Target, a DUF3253 domain-containing protein from Alphaproteobacteria (possibly one domain of it): MNDNNETTDPAEAPGTAESATTRDPVADAILACLAAAKPGGSASPEDVARTVAEVRRKPSDPPDLWRRYLPAVKQQAISLARAGSIQVLRKGKPVDDPAHVKGIIRYRLPA
Starting binder, a minibinder of 74 residues: SVYDYLPLEFKNSEELIEAIENLSDFYDKGLVSLEIVKSFLREYYKKGKDDPEVMSAIKSILYLIGVPLEEVSN

Predicted structure:
């Protein structure tokens, strides 16, 4: 029933099929933006949203297409931070509760 | 005073980014006017426009306050 999240603990025999991990394109974009930054660098939710928008942009799309992706970026960033894959920052400091931050935030890969 | 947290000289980009985030917080709390925010952002832009992380922070506050980059980059 939990094929999406199955974890195999022992070494697998030949022909073992790993369940495909559904990768969220927005989560991938967050990680890619942070990997492209300088070591110890950060990115804003808006930076990520602009990257997502540029990959998906069609010639007729408005300049502010990226705004449509901002809620998804913030949602995926919370999931990644809870998993320990990124940090959510306020004024250069990781927050304890990434789901309940106010104000401008940035994202960073953990040290 | 809020202006103690909004200096005009910086040792590095991290100090400048912190000042930009303080400016945003003060605006959200009603402690500084929109015109004061624009005035500080013009100075911060001049000092940090060559650093992508500073520009990222400036663009974040501009989005929050509904101001186009052109108002602070000229």
């Amino acid at each position: 029933m939990n094929d999406n999240n199955e974890t195999t603990d022992p070494a697998e025999a030949p022909g073992t099929a790993e369940s495909a991990t559904t990768r969220d394109p927005v989560a991938d974009a967050i990680l890619a933006c942070l990997a492209a930054a300088k070591p110890g660098g950060s990115a804003s939710p808006e930076d990520v949203a602009r990257t997502v928008a540029e990959v998906r942009r069609k010639p007729s799309d408005p300049p502010d297409l990226w705004r449509r992706y901002l809620p998804a970026v913030k949602q995926q960033a919370i999931s990644l931070a809870r998993a320990g894959s990124i940090q959510v920052l306020r004024k250069g400091k990781p927050v304890d509760d990434p789901a309940h931050v106010k104000g401008i935030i940035r994202y960073r890969l953990p040290a | 005073s809020v202006y103690d947290y909004l200096p005009l000289e910086f040792k590095n980009s991290e100090e400048l980014i912190e000042a930009i985030e303080n400016l945003s917080d003060f605006y959200d709390k009603g402690l500084v006017s929109l015109e004061i925010v624009k005035s500080f952002l013009r100075e911060y832009y001049k000092k940090g426009k060559d650093d992508p992380e500073v520009m990222s922070a400036i663009k974040s506050i501009l989005y929050l306050i509904g101001v186009p980059l052109e108002e602070v980059s000229n």

Nothing here was tested at the bench: the structures, and every effect on binding, are a model's predictions.

The binder meets the target with two of its helices. On helix 1, Glu21, Asn22 and Asp25 reach target Lys91, Asp25 also pairs with target Arg90, and Ser24 rests against target Ile104. On helix 3, Glu53 holds target Lys38 and Ser42, Ser56 hydrogen-bonds with target Ser44, Asp47 and Arg106, and Ser60 reaches target Glu46. Ser60 and Ile61 both lie against Ile104, while Tyr63 covers target Glu46, Trp66, Arg67 and Leu70. The site is thus rich in charge, with a few greasy patches. Each variant below is compared with the parent, the best design so far.

### Alanine in place of Ser56

Ser56, on helix 3, hydrogen-bonds with target Ser44, Asp47 and Arg106. Does the variant with alanine here bind more tightly or more loosely than the parent?

Much more loosely, by prediction, and the parent stays. The model no longer places the interface with confidence. Alanine has no hydroxyl, so the likely cost is that small polar hub.

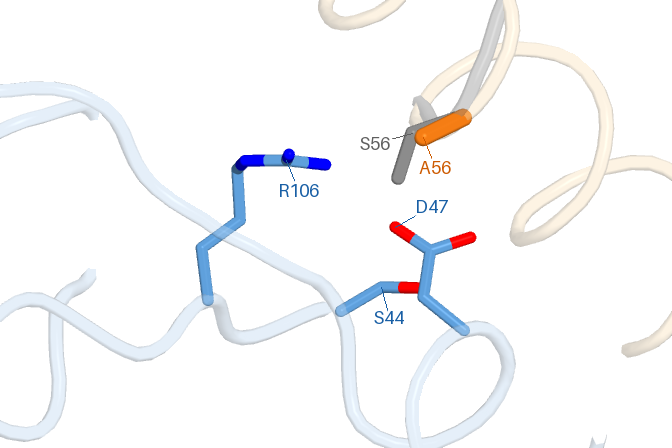
Alanine in place of Ser56, laid onto the parent's pose, near target Ser44, Asp47 and Arg106; the old side chain is gray, the new one orange and the target blue. These views use one predicted model apiece and draw its polar contacts as dashes; the text counts only contacts that most of the models share.

### Alanine in place of Glu53

One turn or so earlier on helix 3, Glu53 forms a salt bridge with target Lys38 and hydrogen bonds with Ser42, including its backbone. What consequence does alanine have for binding?

Binding is predicted to become far weaker, so the parent is kept. Again no trustworthy placement emerges. Alanine can offer neither the charge nor the hydrogen bonds, which probably matters beside a lysine.

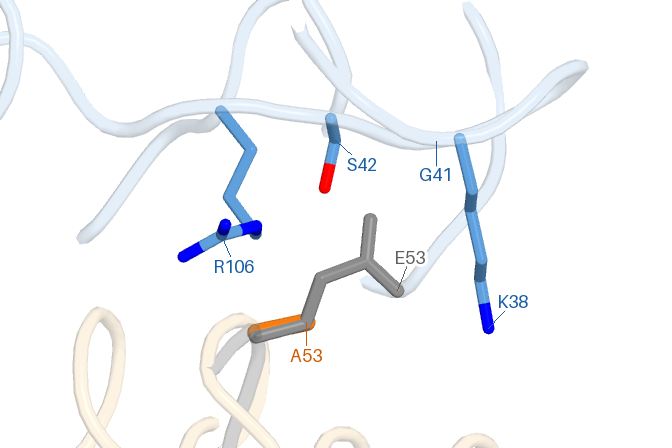
Alanine in place of Glu53, laid onto the parent's pose, near target Lys38, Gly41, Ser42 and Arg106.

### Serine in place of Asp25

Asp25, on helix 1, forms salt bridges with target Arg90 and Lys91. If serine replaces it, does binding go down?

Yes, the model expects a steep drop, and the parent remains. The variant's contacts cannot be read reliably. Serine is polar but uncharged, so it presumably cannot answer two positive side chains as aspartate does.

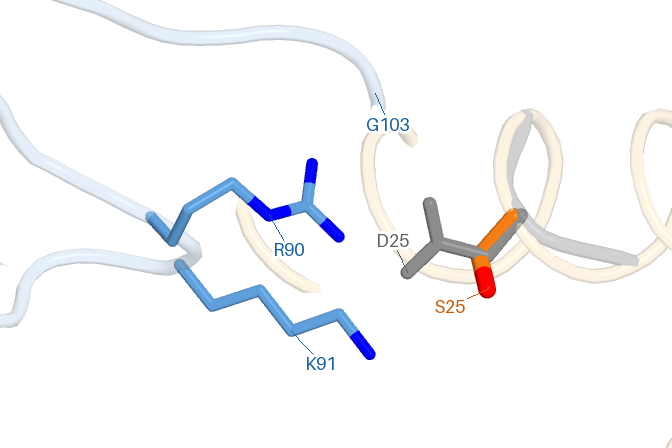
Serine in place of Asp25, laid onto the parent's pose, near target Arg90, Lys91 and Gly103.

### Glutamate in place of Lys59

Lys59, on helix 3, only grazes target Arg50, a residue of like charge. Does the glutamate variant bind more tightly or more loosely?

Far more loosely, the model predicts; the parent stands. Opposite charges might have been expected to attract here, but the interface is not placed confidently, and the contacts do not explain the result.

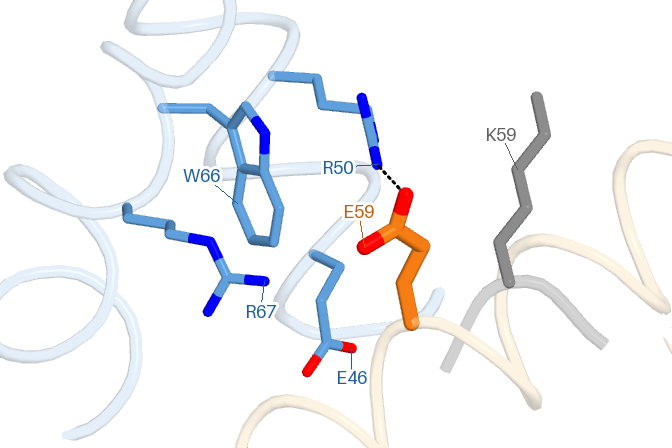
Glutamate in place of Lys59, near target Glu46, Arg50, Trp66 and Arg67.

### Tryptophan in place of Tyr63

Tyr63, on helix 3, lies against target Glu46, Trp66, Arg67 and Leu70. What does tryptophan, another aromatic, do to binding?

Binding is predicted to weaken greatly, and the parent is retained. The model finds no dependable arrangement. Since both side chains are aromatic, tryptophan's larger size may be the difficulty.

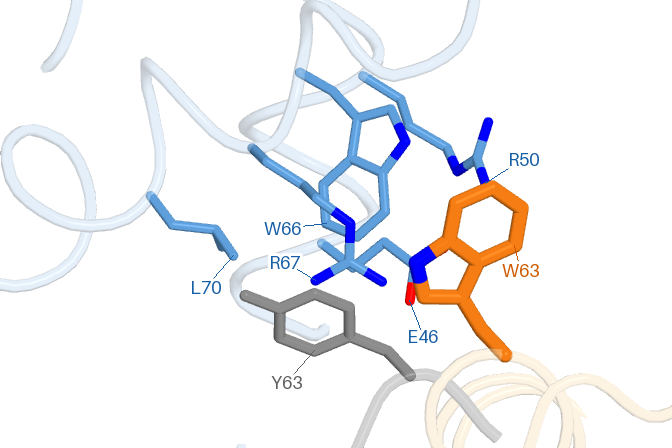
Tryptophan in place of Tyr63, near target Glu46, Arg50, Trp66, Arg67 and Leu70.

### Phenylalanine in place of Leu16

Leu16 is on helix 1 but has no lasting contact with the target. If phenylalanine goes in, does binding go down?

No, it is predicted to go up, by a plain margin, and this variant becomes the new parent. Phe16 does not contact the target either, so the interface offers no explanation. An effect within the binder itself is possible.

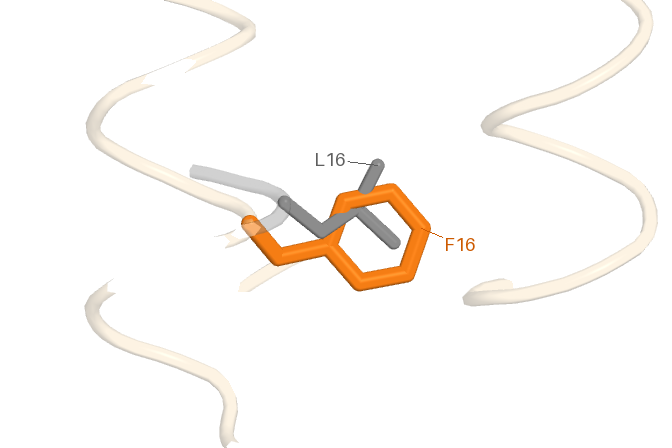
Phenylalanine in place of Leu16, with no target residue close enough to be drawn.

### Tyrosine in place of Ser60

Ser60, on helix 3, hydrogen-bonds with target Glu46 and touches Ile104. Does the tyrosine variant bind more tightly or more loosely than the new parent?

Much more loosely, according to the model, so the parent does not change. Its pose is too uncertain to interpret. Tyrosine keeps a hydroxyl but is far bulkier, and crowding is a reasonable suspicion.

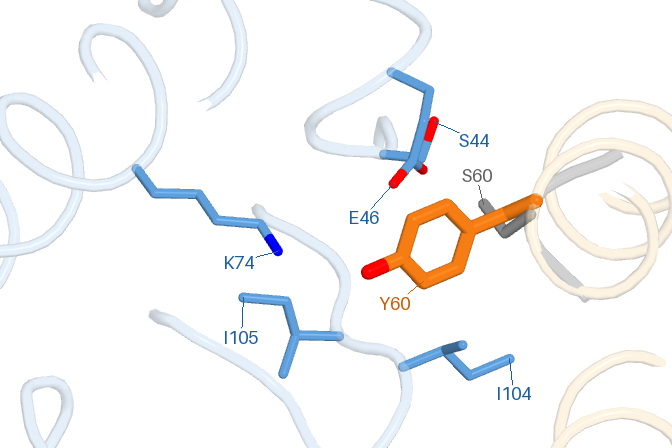
Tyrosine in place of Ser60, laid onto the parent's pose, near target Ser44, Glu46, Lys74, Ile104 and Ile105.

### Isoleucine in place of Glu18

Glu18, on helix 1, lies alongside target Lys91. What consequence does isoleucine have for binding, given that it gives up a negative charge beside a positive one?

Binding is predicted to become much stronger, and the variant is the new parent. Ile18 still lies against Lys91. A greasy side chain may suit the carbon chain of that lysine better than a charged one does.

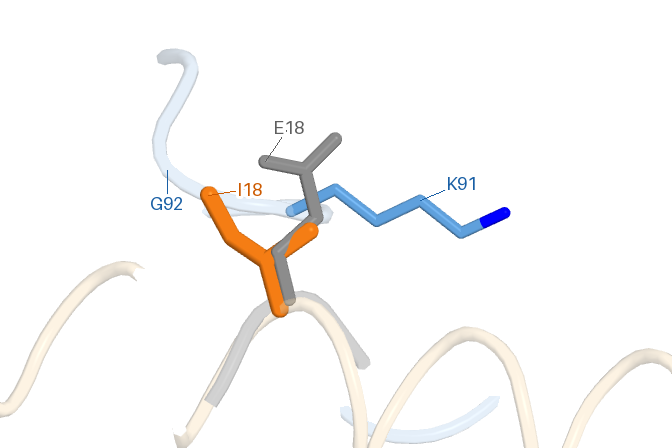
Isoleucine in place of Glu18, near target Lys91 and Gly92.

### Tyrosine in place of Glu21

Glu21, on helix 1, hydrogen-bonds to the backbone of target Lys91 and touches both Lys91 and Ile104. If tyrosine takes its place, does binding go down?

Yes, sharply, in the model's estimate; the parent holds. No contacts can be assigned with confidence. Tyrosine is bulkier and lacks the carboxylate, and either difference could be to blame.

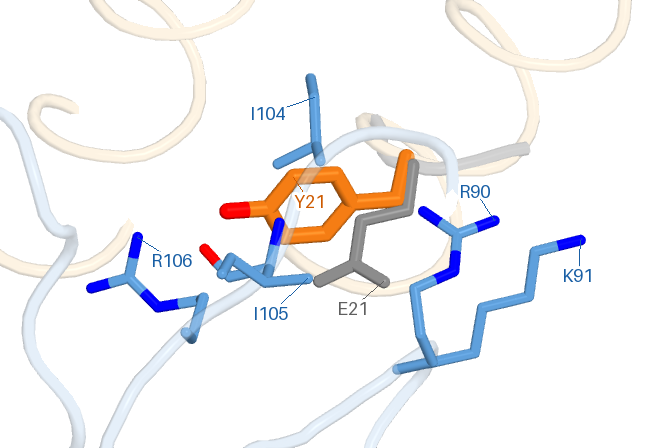
Tyrosine in place of Glu21, laid onto the parent's pose, near target Arg90, Lys91, Ile104, Ile105 and Arg106.

### Phenylalanine in place of Leu64

Leu64, near the end of helix 3, rests on target Ile104. Does the phenylalanine variant bind more tightly or more loosely?

Neither: predicted binding is about the same, and the parent is kept. Phe64 still rests on Ile104, although Glu21 loses its own touch on that residue. Both side chains are nonpolar, which probably lets one stand in for the other.

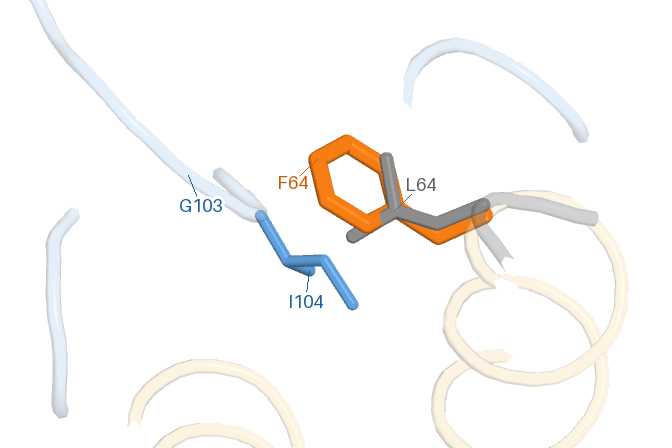
Phenylalanine in place of Leu64, near target Gly103 and Ile104.

### Asparagine in place of Glu53

In the current parent, Glu53 keeps its salt bridge with target Lys38 and its hydrogen bonds with Ser42, and also touches Gly41. What does asparagine, still polar but shorter and neutral, do to binding?

Binding is predicted to fall heavily, so the parent stays. Asn53 makes only fleeting contact with Ser42 and Arg106, and the binder's Ser13 loses a hydrogen bond to Lys38. The missing negative charge is a likely cause, as polarity alone does not rescue the position.

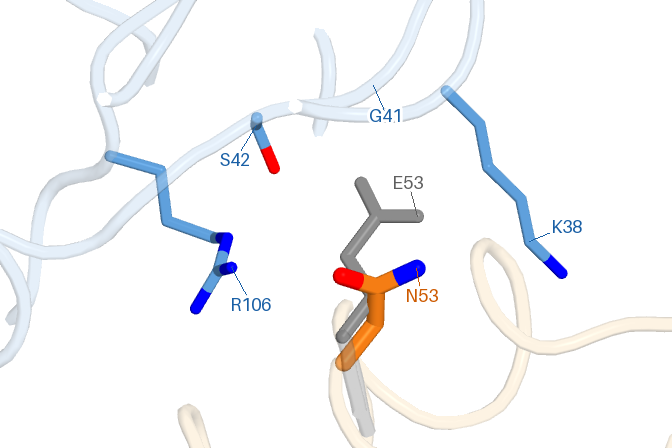
Asparagine in place of Glu53, near target Lys38, Gly41, Ser42 and Arg106.

### Glutamate in place of Lys59, on the current parent

Lys59 still only grazes target Arg50, but the parent now carries Phe16 and Ile18. If glutamate is tried again, does binding go down?

Yes, the model again predicts a drop, plain this time rather than large, and the parent is unchanged. Glu59 now does form a salt bridge with Arg50. The gain of that contact does not explain the loss; some cost outside it must outweigh it.

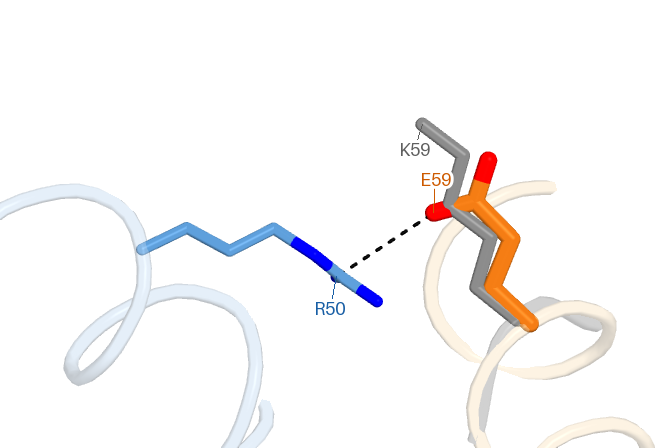
Glutamate in place of Lys59, near target Arg50.

### Methionine in place of Ile18

Ile18 lies against target Lys91. Does a variant with methionine, also nonpolar but more flexible, bind more tightly or more loosely?

Far more loosely, by prediction; isoleucine stays in the parent. Met18 still lies against Lys91, but Ser13 loses its hydrogen bond to target Lys38. Being nonpolar is evidently not enough here, and methionine's flexibility may count against it.

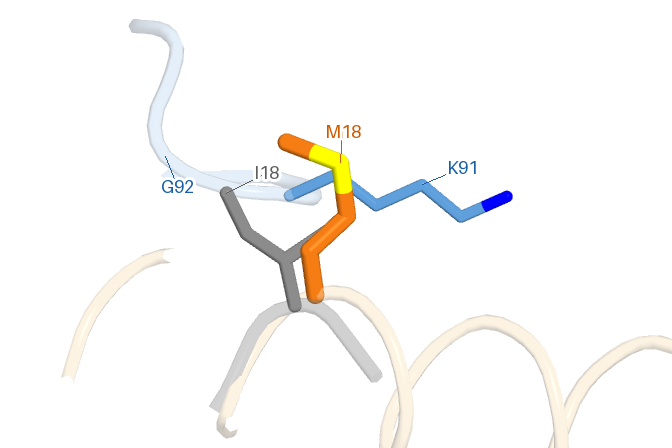
Methionine in place of Ile18, near target Lys91 and Gly92.

### Aspartate in place of Glu21

Glu21 hydrogen-bonds to the backbone of target Lys91 and touches Lys91 and Ile104. What consequence does aspartate have, with the same charge on a shorter side chain?

Binding is predicted to become far weaker, and the parent remains. Asp21 keeps the hydrogen bond and its touch on Lys91 but no longer reaches Ile104, and neighboring Asn22 stops resting on Lys91. The lost length is the probable reason.

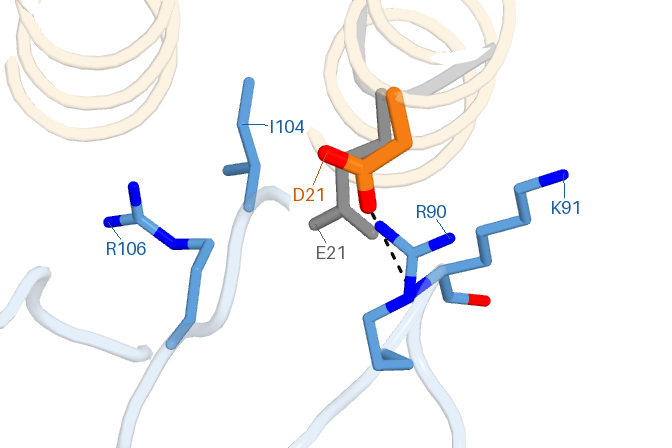
Aspartate in place of Glu21, near target Arg90, Lys91, Ile104 and Arg106.

### Lysine in place of Ile61

Ile61, on helix 3, rests on target Ile104. If lysine replaces it, does binding go down?

Yes, a large drop is predicted, and the parent is kept. The model cannot settle on an interface. A positive charge is likely a poor partner for a greasy isoleucine.

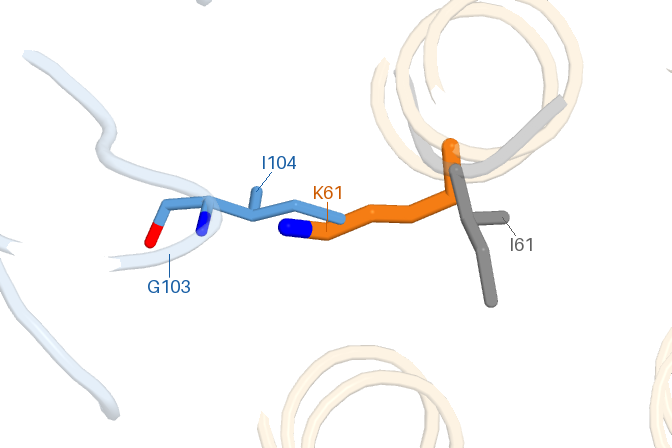
Lysine in place of Ile61, laid onto the parent's pose, near target Gly103 and Ile104.

### Methionine in place of Asp25

Asp25 still pairs with target Arg90 and Lys91. Does the methionine variant, with a longer and nonpolar side chain, bind more tightly or more loosely?

Much more loosely, the model expects, so aspartate stays. The pose is again unreliable. Methionine, like serine, has no negative charge to offer the two basic residues, which fits both results.

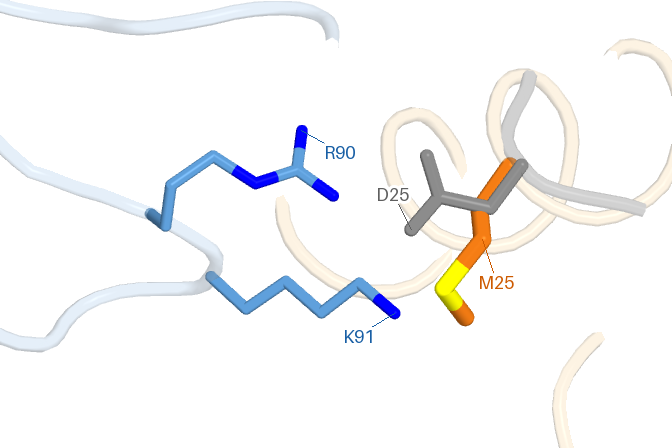
Methionine in place of Asp25, laid onto the parent's pose, near target Arg90 and Lys91.

### Proline in place of Phe10

Phe10 sits in a loop and has no lasting contact with the target. What does proline do to binding?

Binding is predicted to become plainly stronger, and this variant is the new parent. Pro10 does not contact the target either, so the contacts are silent. Proline's stiffer backbone may steady the loop.

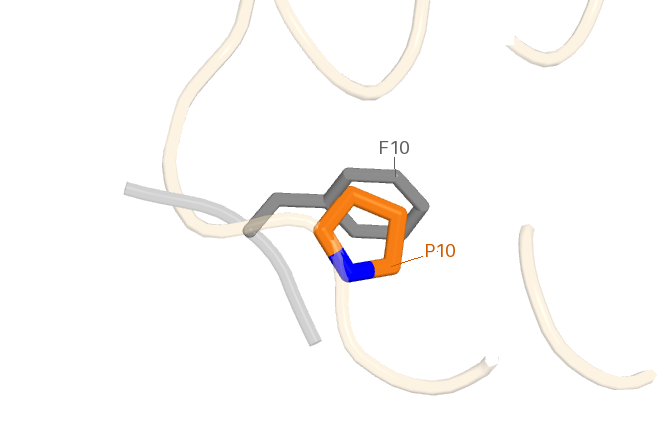
Proline in place of Phe10, with no target residue close enough to be drawn.

### Phenylalanine in place of Leu64, on the current parent

Leu64 rests on target Ile104 as before, now in a parent that also carries Pro10. If phenylalanine is tried again, does binding go down?

No, it is predicted to hold about steady, and the parent keeps its leucine. Phe64 rests on Ile104 too, so the two nonpolar side chains again appear interchangeable.

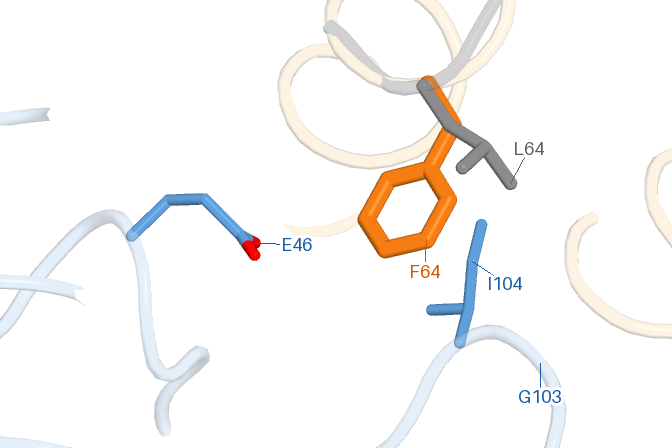
Phenylalanine in place of Leu64, near target Glu46, Gly103 and Ile104.

### What this target wants

The overall best is the last parent, which carries Pro10, Phe16 and Ile18 and is predicted to bind far better than the starting design: SVYDYLPLEPKNSEEFIIAIENLSDFYDKGLVSLEIVKSFLREYYKKGKDDPEVMSAIKSILYLIGVPLEEVSN

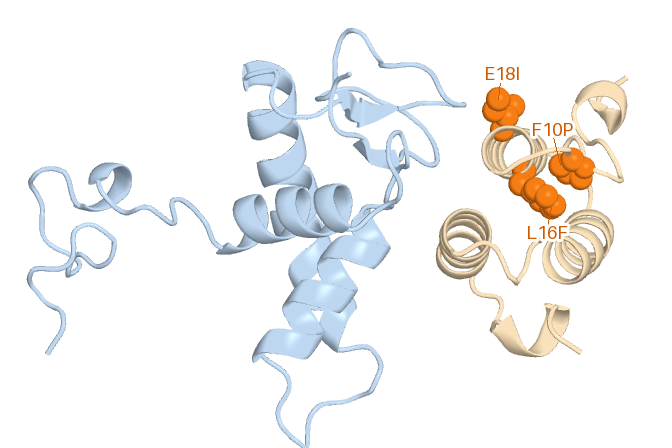
The whole final complex, with the target pale blue, the binder pale orange, and the side chains that differ from the start as orange spheres.

The predictions favor negative charge where the target is basic. Asp25 faces Arg90 and Lys91, and neither serine nor methionine replaces it. Glu53 faces Lys38 and Ser42, and neither alanine nor asparagine will do. At position 21 charge is not sufficient: the shorter aspartate also fails in the model, so glutamate's length seems to matter.

Around Ile104, the predictions favor nonpolar side chains at 61 and 64. Lysine is disfavored at 61, while leucine and phenylalanine serve equally at 64. Position 60 favors a small serine over a bulky tyrosine, and Ser56 is best left with its hydroxyl. Tyr63 suits its patch better than the larger tryptophan.

Beside Lys91, isoleucine at 18 is preferred to both glutamate and methionine, so shape appears to count as well as greasiness. Glutamate at 59 is best avoided, even though it can pair with Arg50. Finally, positions 10 and 16 show that predicted gains can come from residues that never touch the target, for reasons the contacts do not reveal.